# Computed interface variants of a three-helix minibinder on a 2Fe-2S ferredoxin-like domain

Target, the 2Fe-2S iron-sulfur cluster binding domain-containing protein from *Paraburkholderia elongata*: MSNINPIENQPHAESVLADVQTVASLVLTTREGLTHRLEARPGLSVMEIIRDAGIDELLALCGGSCSCATCHVYIDPEFEGRLGRMSDDENDLLDAASNRKANSRLSCQLLFRDELEGLKVTIAQD
Starting binder, a minibinder of 90 residues: SNPLREMAKSMIELTRALISILRNPESEEDHRRIRRMMRMLRPDEVILRRLEREASERERRRAEREMRELARLMEELRRVEEEYRRRYGQ

Co-folded model of the target and the binder:
Amino acid sequence: MSNINPIENQPHAESVLADVQTVASLVLTTREGLTHRLEARPGLSVMEIIRDAGIDELLALCGGSCSCATCHVYIDPEFEGRLGRMSDDENDLLDAASNRKANSRLSCQLLFRDELEGLKVTIAQD
Amino acid sequence: SNPLREMAKSMIELTRALISILRNPESEEDHRRIRRMMRMLRPDEVILRRLEREASERERRRAEREMRELARLMEELRRVEEEYRRRYGQ
């Protein structure tokens, strides 16, 4: 009786490759103008993605509790319609910041989703 | 980078904005903003004290100007907050 080859029972090799292709990314620009493409997983905040990549330039000292502006970033306007609504807390913190721009957000308040694939993010100037 | 200095700078901006609103609230929204901003400063103070304990001597020296300014602003905030509470009943 023929033995079924385990390789033959893995017809999903192509689906494993497809799963690798679903890894999203965002593009970070540092204050010095250096760009990094970072692996981005849905459910993480933009702040967490940047910090997990070892980019210590983004300080995030309140840990995402929305009580400081040390995770301040600028979001490329092409993504404006895809961002979550800014809370009153976030707006108040940004209004206090002297470097606020129209495209300012606190990166700890932005949860990454597939709709944000390729999100262009710049660390705010001090 | 100097986390102590950067936290102090962030708190300076928030405290200055809060003092400005406290002196001249113009709407019910301003009173709501005051409550939100006051709430933010309490955990920020806890974070600042931790960063101060953790800072190297070099980091503390480099943050000295910002820490002095923040201390001045926090004292001013206390006075302005007391006046606000007197005027608006809490």
């Amino acid at each position: 009786m023929s033995n079924i080859n385990p390789i033959e029972n893995q017809p999903h090799a192509e689906s494993v490759l497809a799963d690798v292709q679903t890894v999203a990314s965002l593009v970070l620009t540092t204050r010095e103008g250096l760009t990094h493409r970072l692996e981005a997983r849905p459910g993480l905040s933009v702040m967490e993605i940047i910090r997990d990549a070892g980019i210590d330039e983004l300080l995030a000292l309140c840990g995402g509790s929305c009580s400081c502006a040390t995770c301040h970033v600028y979001i490329d306007p092409e993504f404006e319609g895809r961002l979550g609504r800014m809370s009153d807390d976030e707006n108040d913190l940004l209004d206090a910041a002297s470097n606020r721009k129209a495209n300012s957000r606190l990166s700890c308040q932005l949860l990454f989703r597939d709709e944000l694939e390729g999100l262009k993010v710049t660390i705010a100037q001090d | 980078s100097n986390p102590l200095r950067e936290m102090a700078k962030s708190m300076i901006e928030l405290t200055r904005a809060l003092i400005s609103i406290l002196r001249n609230p113009e709407s019910e929204e301003d009173h709501r903003r005051i409550r939100r901003m006051m709430r933010m400063l309490r955990p920020d103070e806890v974070i600042l004290r931790r960063l101060e304990r953790e800072a190297s001597e070099r980091e503390r020296r480099r943050a000295e100007r910002e820490m002095r300014e923040l201390a001045r602003l926090m004292e001013e905030l206390r006075r302005v907050e007391e006046e606000y509470r007197r005027r608006y009943g809490q």

## The site

Domains of this family hold an iron-sulfur cluster through cysteine side chains. The binder lies across two neighboring parts of the target. One is an acidic helix carrying Asp88, Asp89, Asp92, Leu93, Asp95 and Ala96. The other is a set of loops: Leu59 to Thr70, which includes Cys62, Ser67 and Cys68, then Ala97 and Ser98, and Asp126 at the chain's end.

Binder helix 1 brings Glu6 to Leu59, Met7 to Leu61 and Cys68, Glu13 to Ala97 and Ser98, Leu14 to Leu93, and Ala17 to Ala96. Helix 2 sets Arg33, Arg36 and Arg39 against the aspartates, with Met40, Asp44 and Ile47 reaching the loop from Cys62 to Ser67. Helix 3 makes no steady contact.

The structures are computed, and so is the direction of every change in binding; no measurement has confirmed either. Each design below is compared with the current lead, which at the outset is the starting binder.

## The aspartate helix and the Ser67 loop

The first design combines Ser1 to Val, Glu13 to Pro, Arg33 to Tyr and Arg36 to Leu. In the lead, Ser1 only grazes Leu59, while Glu13 contacts Ala97 and hydrogen-bonds to Ser98. Arg33 forms salt bridges with Asp92 and Asp95, and Arg36 with Asp88, Asp89 and Asp92. For this variant, the interface with the target is predicted to bind far worse, and the lead stays. The model finds no dependable placement for the binder, so there are no new contacts to read. Losing two positive charges opposite the aspartates probably contributes.

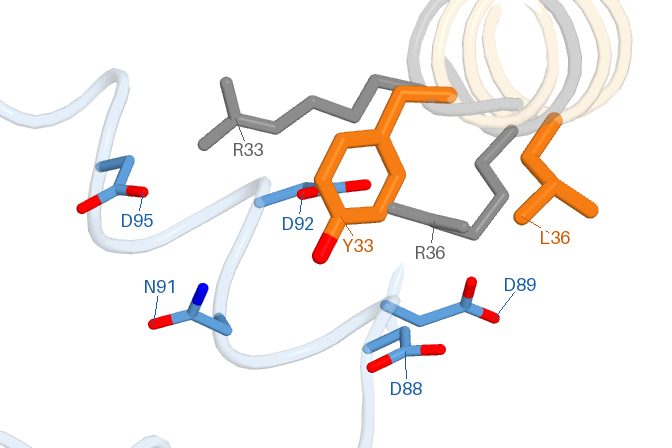
Arg36 to Leu and Arg33 to Tyr, laid onto the earlier design's pose, near target residues Asp88, Asp89, Asn91, Asp92 and Asp95; old side chains are gray, new ones orange and target residues blue. In every panel, a dashed line is a polar contact in that particular model; the discussion ignores those that don't recur across predictions.

The second design carries Ser10 to Asp, Leu14 to Ile and Met40 to Phe. Ser10 sits lightly near Cys68, Ala69 and Thr70, Leu14 rests on Leu93, and Met40 touches Ser67, Asp89 and Leu93. With these three tried together, binding to the target drops sharply, per model, and the lead is kept. No trustworthy pose emerges. The old contacts do not explain the fall, since all three replacements look chemically plausible here.

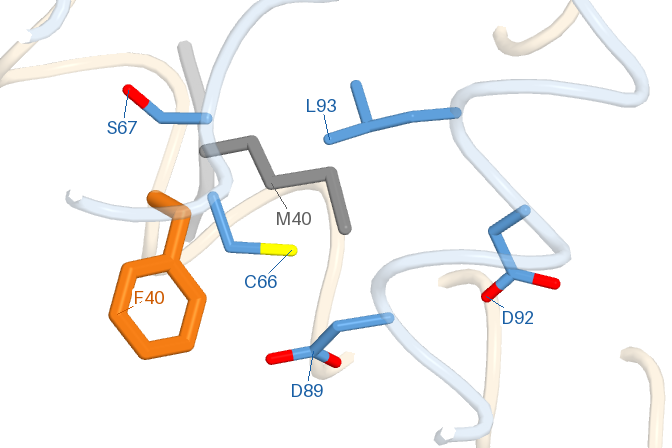
Met40 to Phe, laid onto the earlier design's pose, near target residues Cys66, Ser67, Asp89, Asp92 and Leu93.

Next come Ser10 to Pro, Arg36 to Lys and Met40 to Gln. They replace the light touch near Cys68, the salt bridges to Asp88, Asp89 and Asp92, and the contact with Ser67, Asp89 and Leu93. This binder is predicted to underperform the current lead by a wide margin and is set aside. The modelled position is too uncertain to interpret. Proline fits poorly inside a helix, which may be part of the problem, though the three mutations are not separated.

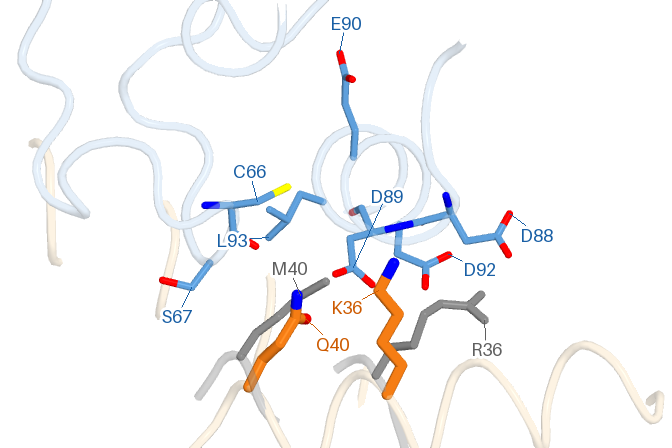
Met40 to Gln and Arg36 to Lys, laid onto the earlier design's pose, near target residues Cys66, Ser67, Asp88, Asp89, Glu90, Asp92 and Leu93.

The fourth design joins Arg36 to His, Arg39 to Tyr and Asp44 to Val. Arg36 bridges Asp88, Asp89 and Asp92, Arg39 bridges Asp89, and Asp44 hydrogen-bonds to Ser67. For this variant, the interface is predicted to bind far worse, so the lead does not change. Once more the model cannot place the binder reliably. A likely reason is weakened positive charge facing the acidic helix, as histidine is mostly neutral and tyrosine is uncharged.

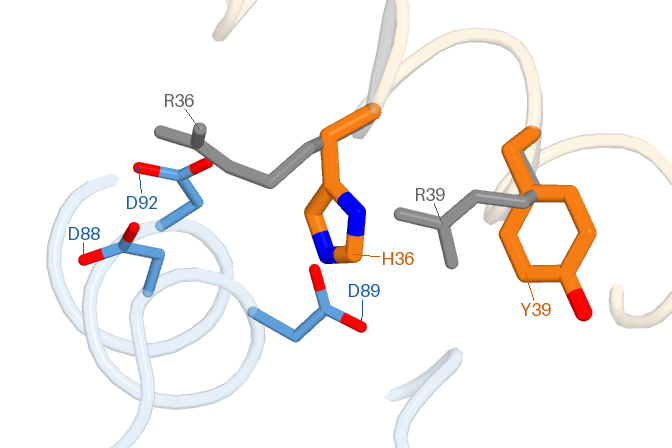
Arg36 to His and Arg39 to Tyr, laid onto the earlier design's pose, near target residues Asp88, Asp89 and Asp92.

## Around Leu93 and its neighbors

This design pairs Leu14 to Ile with Arg33 to Lys. Leu14 rests on Leu93, and Arg33 forms salt bridges with Asp92 and Asp95. With both tried, binding to the target rises, per model, and this design becomes the current lead. Ile14 keeps the contact with Leu93. Lys33 contacts Asp92 and keeps the salt bridge to Asp95, while Met7 gives up Cys68 but stays on Leu61. The positive charge at 33 is preserved, yet the contacts do not show why the pair improves on the old one.

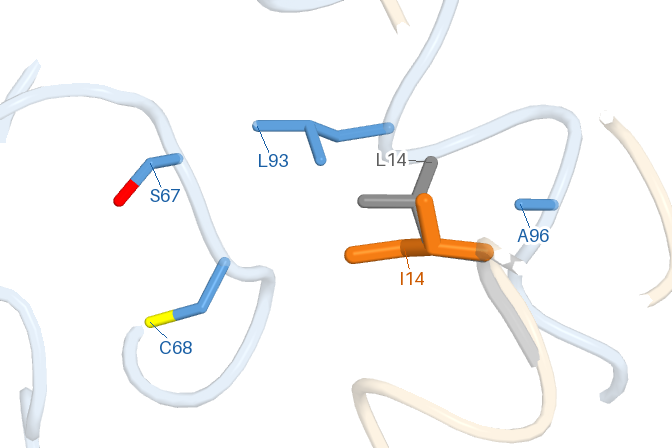
Leu14 to Ile near target residues Ser67, Cys68, Leu93 and Ala96.

Four mutations follow: Met7 to Phe, Lys33 to Asn, Arg36 to Asn and Ile47 to Val. Met7 lies on Leu61 and Ile47 on Cys62; Lys33 serves Asp92 and Asp95, and Arg36 bridges Asp88 and Asp92. This binder is predicted to fall far short of the current lead, which stays in place. Its pose is not credible enough to list contacts. Asparagine is polar but uncharged, so the loss of two positive charges is a reasonable suspect.

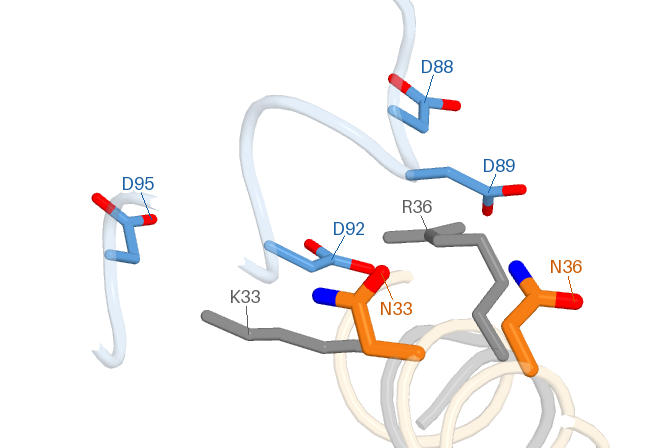
Arg36 to Asn and Lys33 to Asn, laid onto the earlier design's pose, near target residues Asp88, Asp89, Asp92 and Asp95.

The next design has Glu13 to Asn, Met40 to Phe and Arg68 to Glu. Glu13 contacts Ala97 and hydrogen-bonds to Ser98, Met40 touches Ser67, Asp89 and Leu93, and Arg68, on helix 3, has no steady target contact. For this variant, the interface is predicted to bind about as well as before, and the lead is not replaced. Asn13 now touches only Ala96, without the Ser98 hydrogen bonds. Phe40 keeps methionine's contacts and adds Asp92, and the binder's Leu51 gains Leu61. These gains and losses may roughly cancel.

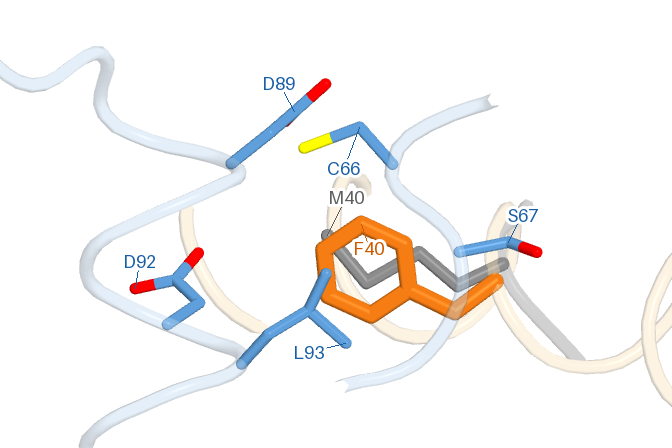
Met40 to Phe near target residues Cys66, Ser67, Asp89, Asp92 and Leu93.

## The Ser65 to Cys68 loop and Ser98

Here the mutations are Met40 to Ala, Pro43 to Glu and Leu51 to Ile. Met40 spans Ser67, Asp89 and Leu93, whereas Pro43 and Leu51 make only marginal contact with Ser67 and Leu61. With the three tried together, binding rises, per model, and the design is carried forward as the current lead. Ala40 retains only Ser67. Glu43 hydrogen-bonds to Ser65 and contacts Ser67, Ile51 settles on Leu61, and the unchanged Lys9 forms a salt bridge with Asp126. The new polar contacts may outweigh what alanine gives up, but no single mutation can be credited.

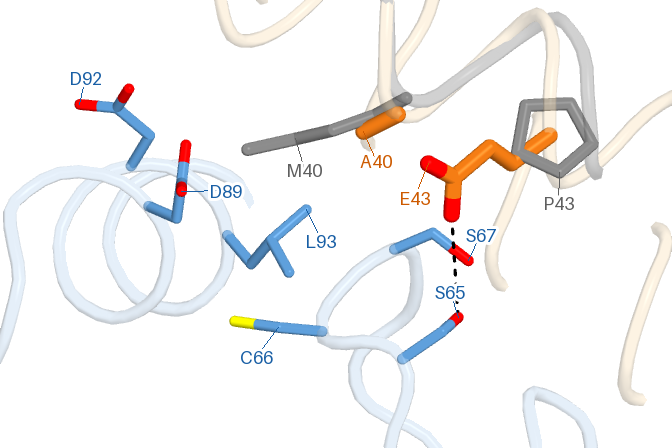
Met40 to Ala and Pro43 to Glu near target residues Ser65, Cys66, Ser67, Asp89, Asp92 and Leu93.

Glu13 to Gln and Asp44 to Leu come next. Glu13 contacts Ala97 and hydrogen-bonds to both the side chain and the backbone of Ser98; Asp44 hydrogen-bonds to Ser67. This binder is predicted to underperform the current lead, which remains. Gln13 keeps one hydrogen bond to Ser98 and loses Ala97. Leu44 lies against Ser67 and Cys68, Glu43 now hydrogen-bonds to Ser67, and Ile51 leaves Leu61. Leucine cannot replace aspartate's hydrogen bond, which may account for some of the loss.

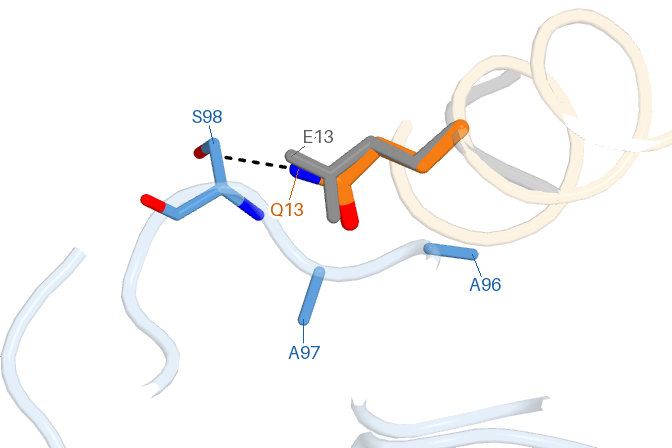
Glu13 to Gln near target residues Ala96, Ala97 and Ser98.

## Asp92, Asp95 and Asp126

The following design makes two changes, Lys9 to Arg and Lys33 to Tyr. Lys9 pairs with Asp126, and Lys33 contacts Asp92 and bridges Asp95. For this variant, the interface is predicted to bind far worse, and the lead holds. The binder's position cannot be modelled with any assurance. Arginine preserves the charge at 9, while tyrosine removes the one at 33, so the missing charge may matter, although the two were not tested apart.

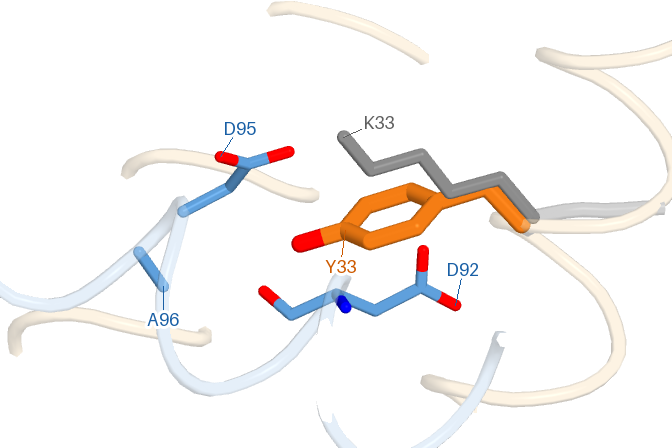
Lys33 to Tyr, laid onto the earlier design's pose, near target residues Asp92, Asp95 and Ala96.

Now Lys33 to Glu is joined with Arg36 to Lys. Lys33 faces Asp92 and Asp95, and Arg36 contacts Asp88 and bridges both it and Asp92. With the two tried together, binding drops steeply, per model, leaving the lead as it was. No firm arrangement of the complex results. Glutamate would set a negative charge against aspartates, and repulsion is the likely difficulty.

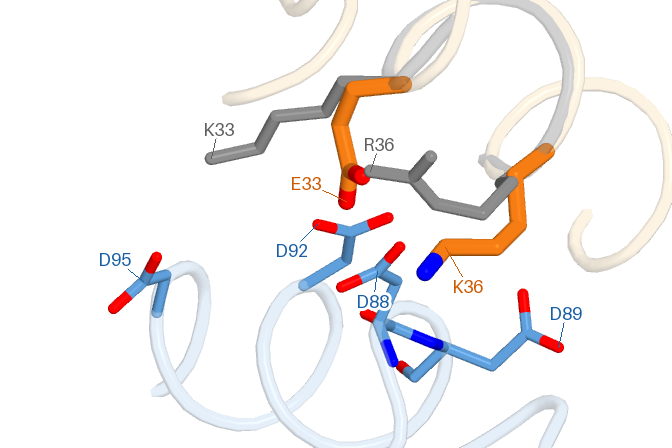
Arg36 to Lys and Lys33 to Glu, laid onto the earlier design's pose, near target residues Asp88, Asp89, Asp92 and Asp95.

## From Cys68 across to Leu93

This design brings together Ser10 to Asp, Met37 to Leu, Met38 to Ser and Ala40 to Phe. Ser10 lies loosely by Cys68, Ala69 and Thr70, Met37 contacts Asp92, Met38 has no steady target contact, and Ala40 touches Ser67. This binder is predicted to outperform the current lead and takes its place. Asp10 contacts Cys68 and Thr70, and its side chain hydrogen-bonds to the backbone of Ala69. Phe40 covers Ser67, Asp89 and Leu93, and Arg36 adds Asp89. Leu37 barely reaches Asp92, and Glu43 loses its bond to Ser65. Phenylalanine's greater size probably helps it span more of the site than alanine, but the gain belongs to the set.

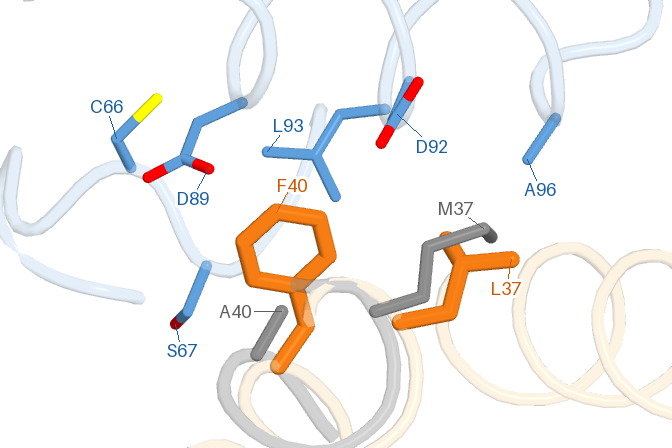
Ala40 to Phe and Met37 to Leu near target residues Cys66, Ser67, Asp89, Asp92, Leu93 and Ala96.

Glu13 to Phe, Arg39 to Tyr and Phe40 to Val form the next design. Glu13 holds Ala97 and Ser98, Arg39 bridges Asp89, and Phe40 spans Ser67, Asp89 and Leu93. For this variant, the interface is predicted to bind far worse, and the lead is retained. Phe13 touches only Ser98, Tyr39 has no steady target contact, and Val40 loses Asp89. Arg32 picks up a salt bridge with Asp92 and Arg36 a hydrogen bond to the backbone of Cys66, but Arg36 releases Asp88, Lys33 loses its contact with Asp92, and Glu29 comes near Asp92 with like charge. The loss of polar and charged partners fits the decline.

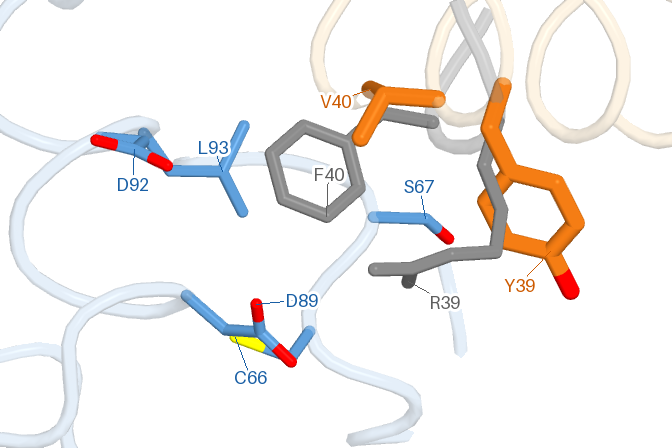
Phe40 to Val and Arg39 to Tyr near target residues Cys66, Ser67, Asp89, Asp92 and Leu93.

## Asp88 to Asp95, with Leu61 and Cys62

Lys33 to Tyr, Arg36 to Gly and Arg50 to Met are combined here. Lys33 serves Asp92 and Asp95, Arg36 contacts Asp88 and Asp89 and bridges Asp88 and Asp92, and Arg50 lies at the margin near Leu61. With all three tried, binding falls heavily, per model, and the lead is unchanged. The complex has no pose worth interpreting. Three positive charges disappear, two of them facing aspartates, which is the simplest explanation.

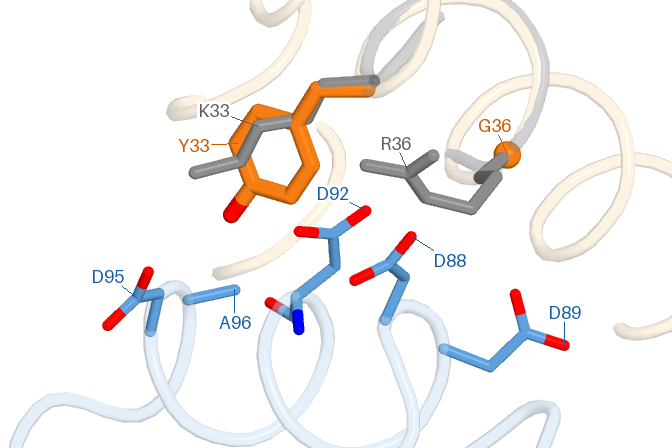
Lys33 to Tyr and Arg36 to Gly, laid onto the earlier design's pose, near target residues Asp88, Asp89, Asp92, Asp95 and Ala96.

Arg36 to His appears again, this time with Ile47 to Val. Arg36 has the same aspartate contacts as before, and Ile47 rests on Cys62. This binder is predicted to do far worse than the current lead, which stands. Its placement is again unresolved. Histidine's weaker charge is a plausible cause, and valine's smaller side chain may also cost some contact.

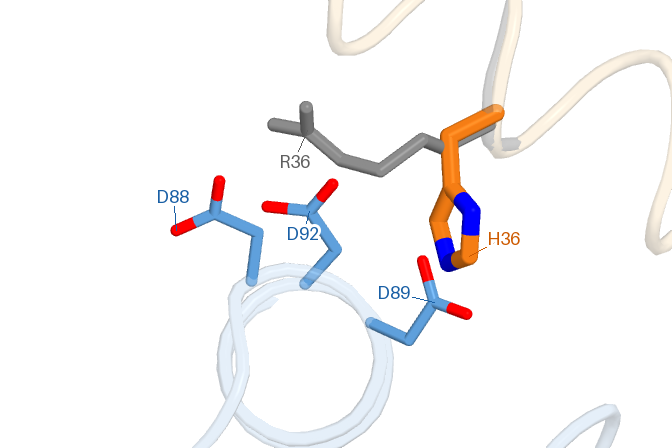
Arg36 to His, laid onto the earlier design's pose, near target residues Asp88, Asp89 and Asp92.

Met7 to Trp and Arg36 to Lys make up another design. Met7 lies on Leu61, and Arg36 contacts Asp88 and Asp89 and bridges Asp88 and Asp92. For this variant, the interface is predicted to bind far worse, so the lead is kept. The model offers no secure pose. Lysine keeps the positive charge, so charge alone does not explain the result; tryptophan's bulk may be hard to fit by Leu61.

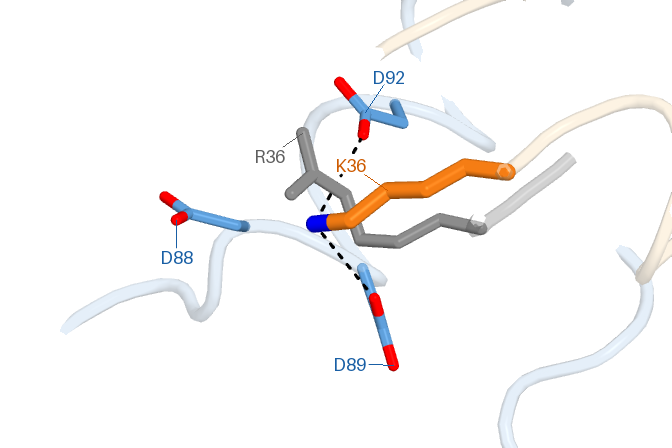
Arg36 to Lys near target residues Asp88, Asp89 and Asp92.

## The complete interface

The best design overall is the one that introduced Asp10, Leu37, Ser38 and Phe40, on top of the earlier Ile14, Lys33, Glu43 and Ile51. It is predicted to bind far better than the starting binder, with a confidently modelled interface.

Best design: SNPLREMAKDMIEITRALISILRNPESEEDHRKIRRLSRFLREDEVILRRIEREASERERRRAEREMRELARLMEELRRVEEEYRRRYGQ

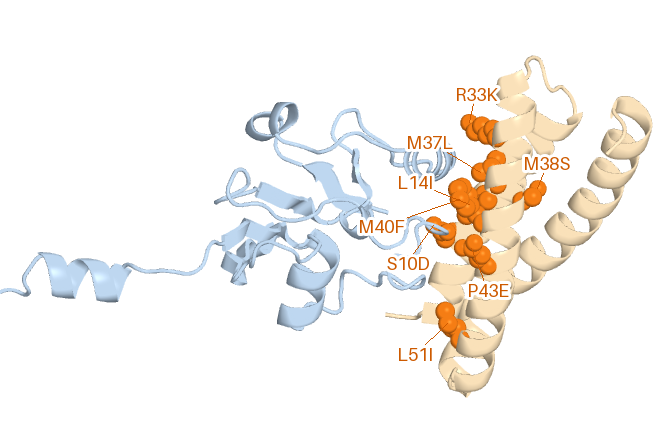
The whole complex, with the target in pale blue, the binder in pale orange, and the side chains that differ from the starting binder as orange spheres.

## What this target wants from a binder

The predictions favor positive charge facing the acidic helix. Lysine at 33 reaches Asp92 and Asp95, and every design with tyrosine, asparagine or glutamate there fares far worse. Arginine at 36 serves Asp88, Asp89 and Asp92; all its replacements, even lysine, sit in failing designs, though always beside other mutations. Arginine at 39 bridges Asp89, and both designs with tyrosine there do badly.

The loops favor polar side chains at matched points: glutamate at 13 for Ser98, aspartate at 44 for Ser67, and lysine at 9 for Asp126. Asparagine at 13 is tolerated in one combination, while glutamine, phenylalanine and proline appear only in losing ones. Aspartate at 10 and phenylalanine at 40 depend on context, since both occur in a failed design and in the best one.

Between these polar points, modest hydrophobic side chains suit the site: methionine at 7 on Leu61, isoleucine at 14 on Leu93, at 47 on Cys62 and at 51 on Leu61. The predictions advise against removing positive charge near the aspartates, adding negative charge at 33, or placing proline within helix 1. Larger aromatics at 7 also look risky, though neither was tried alone.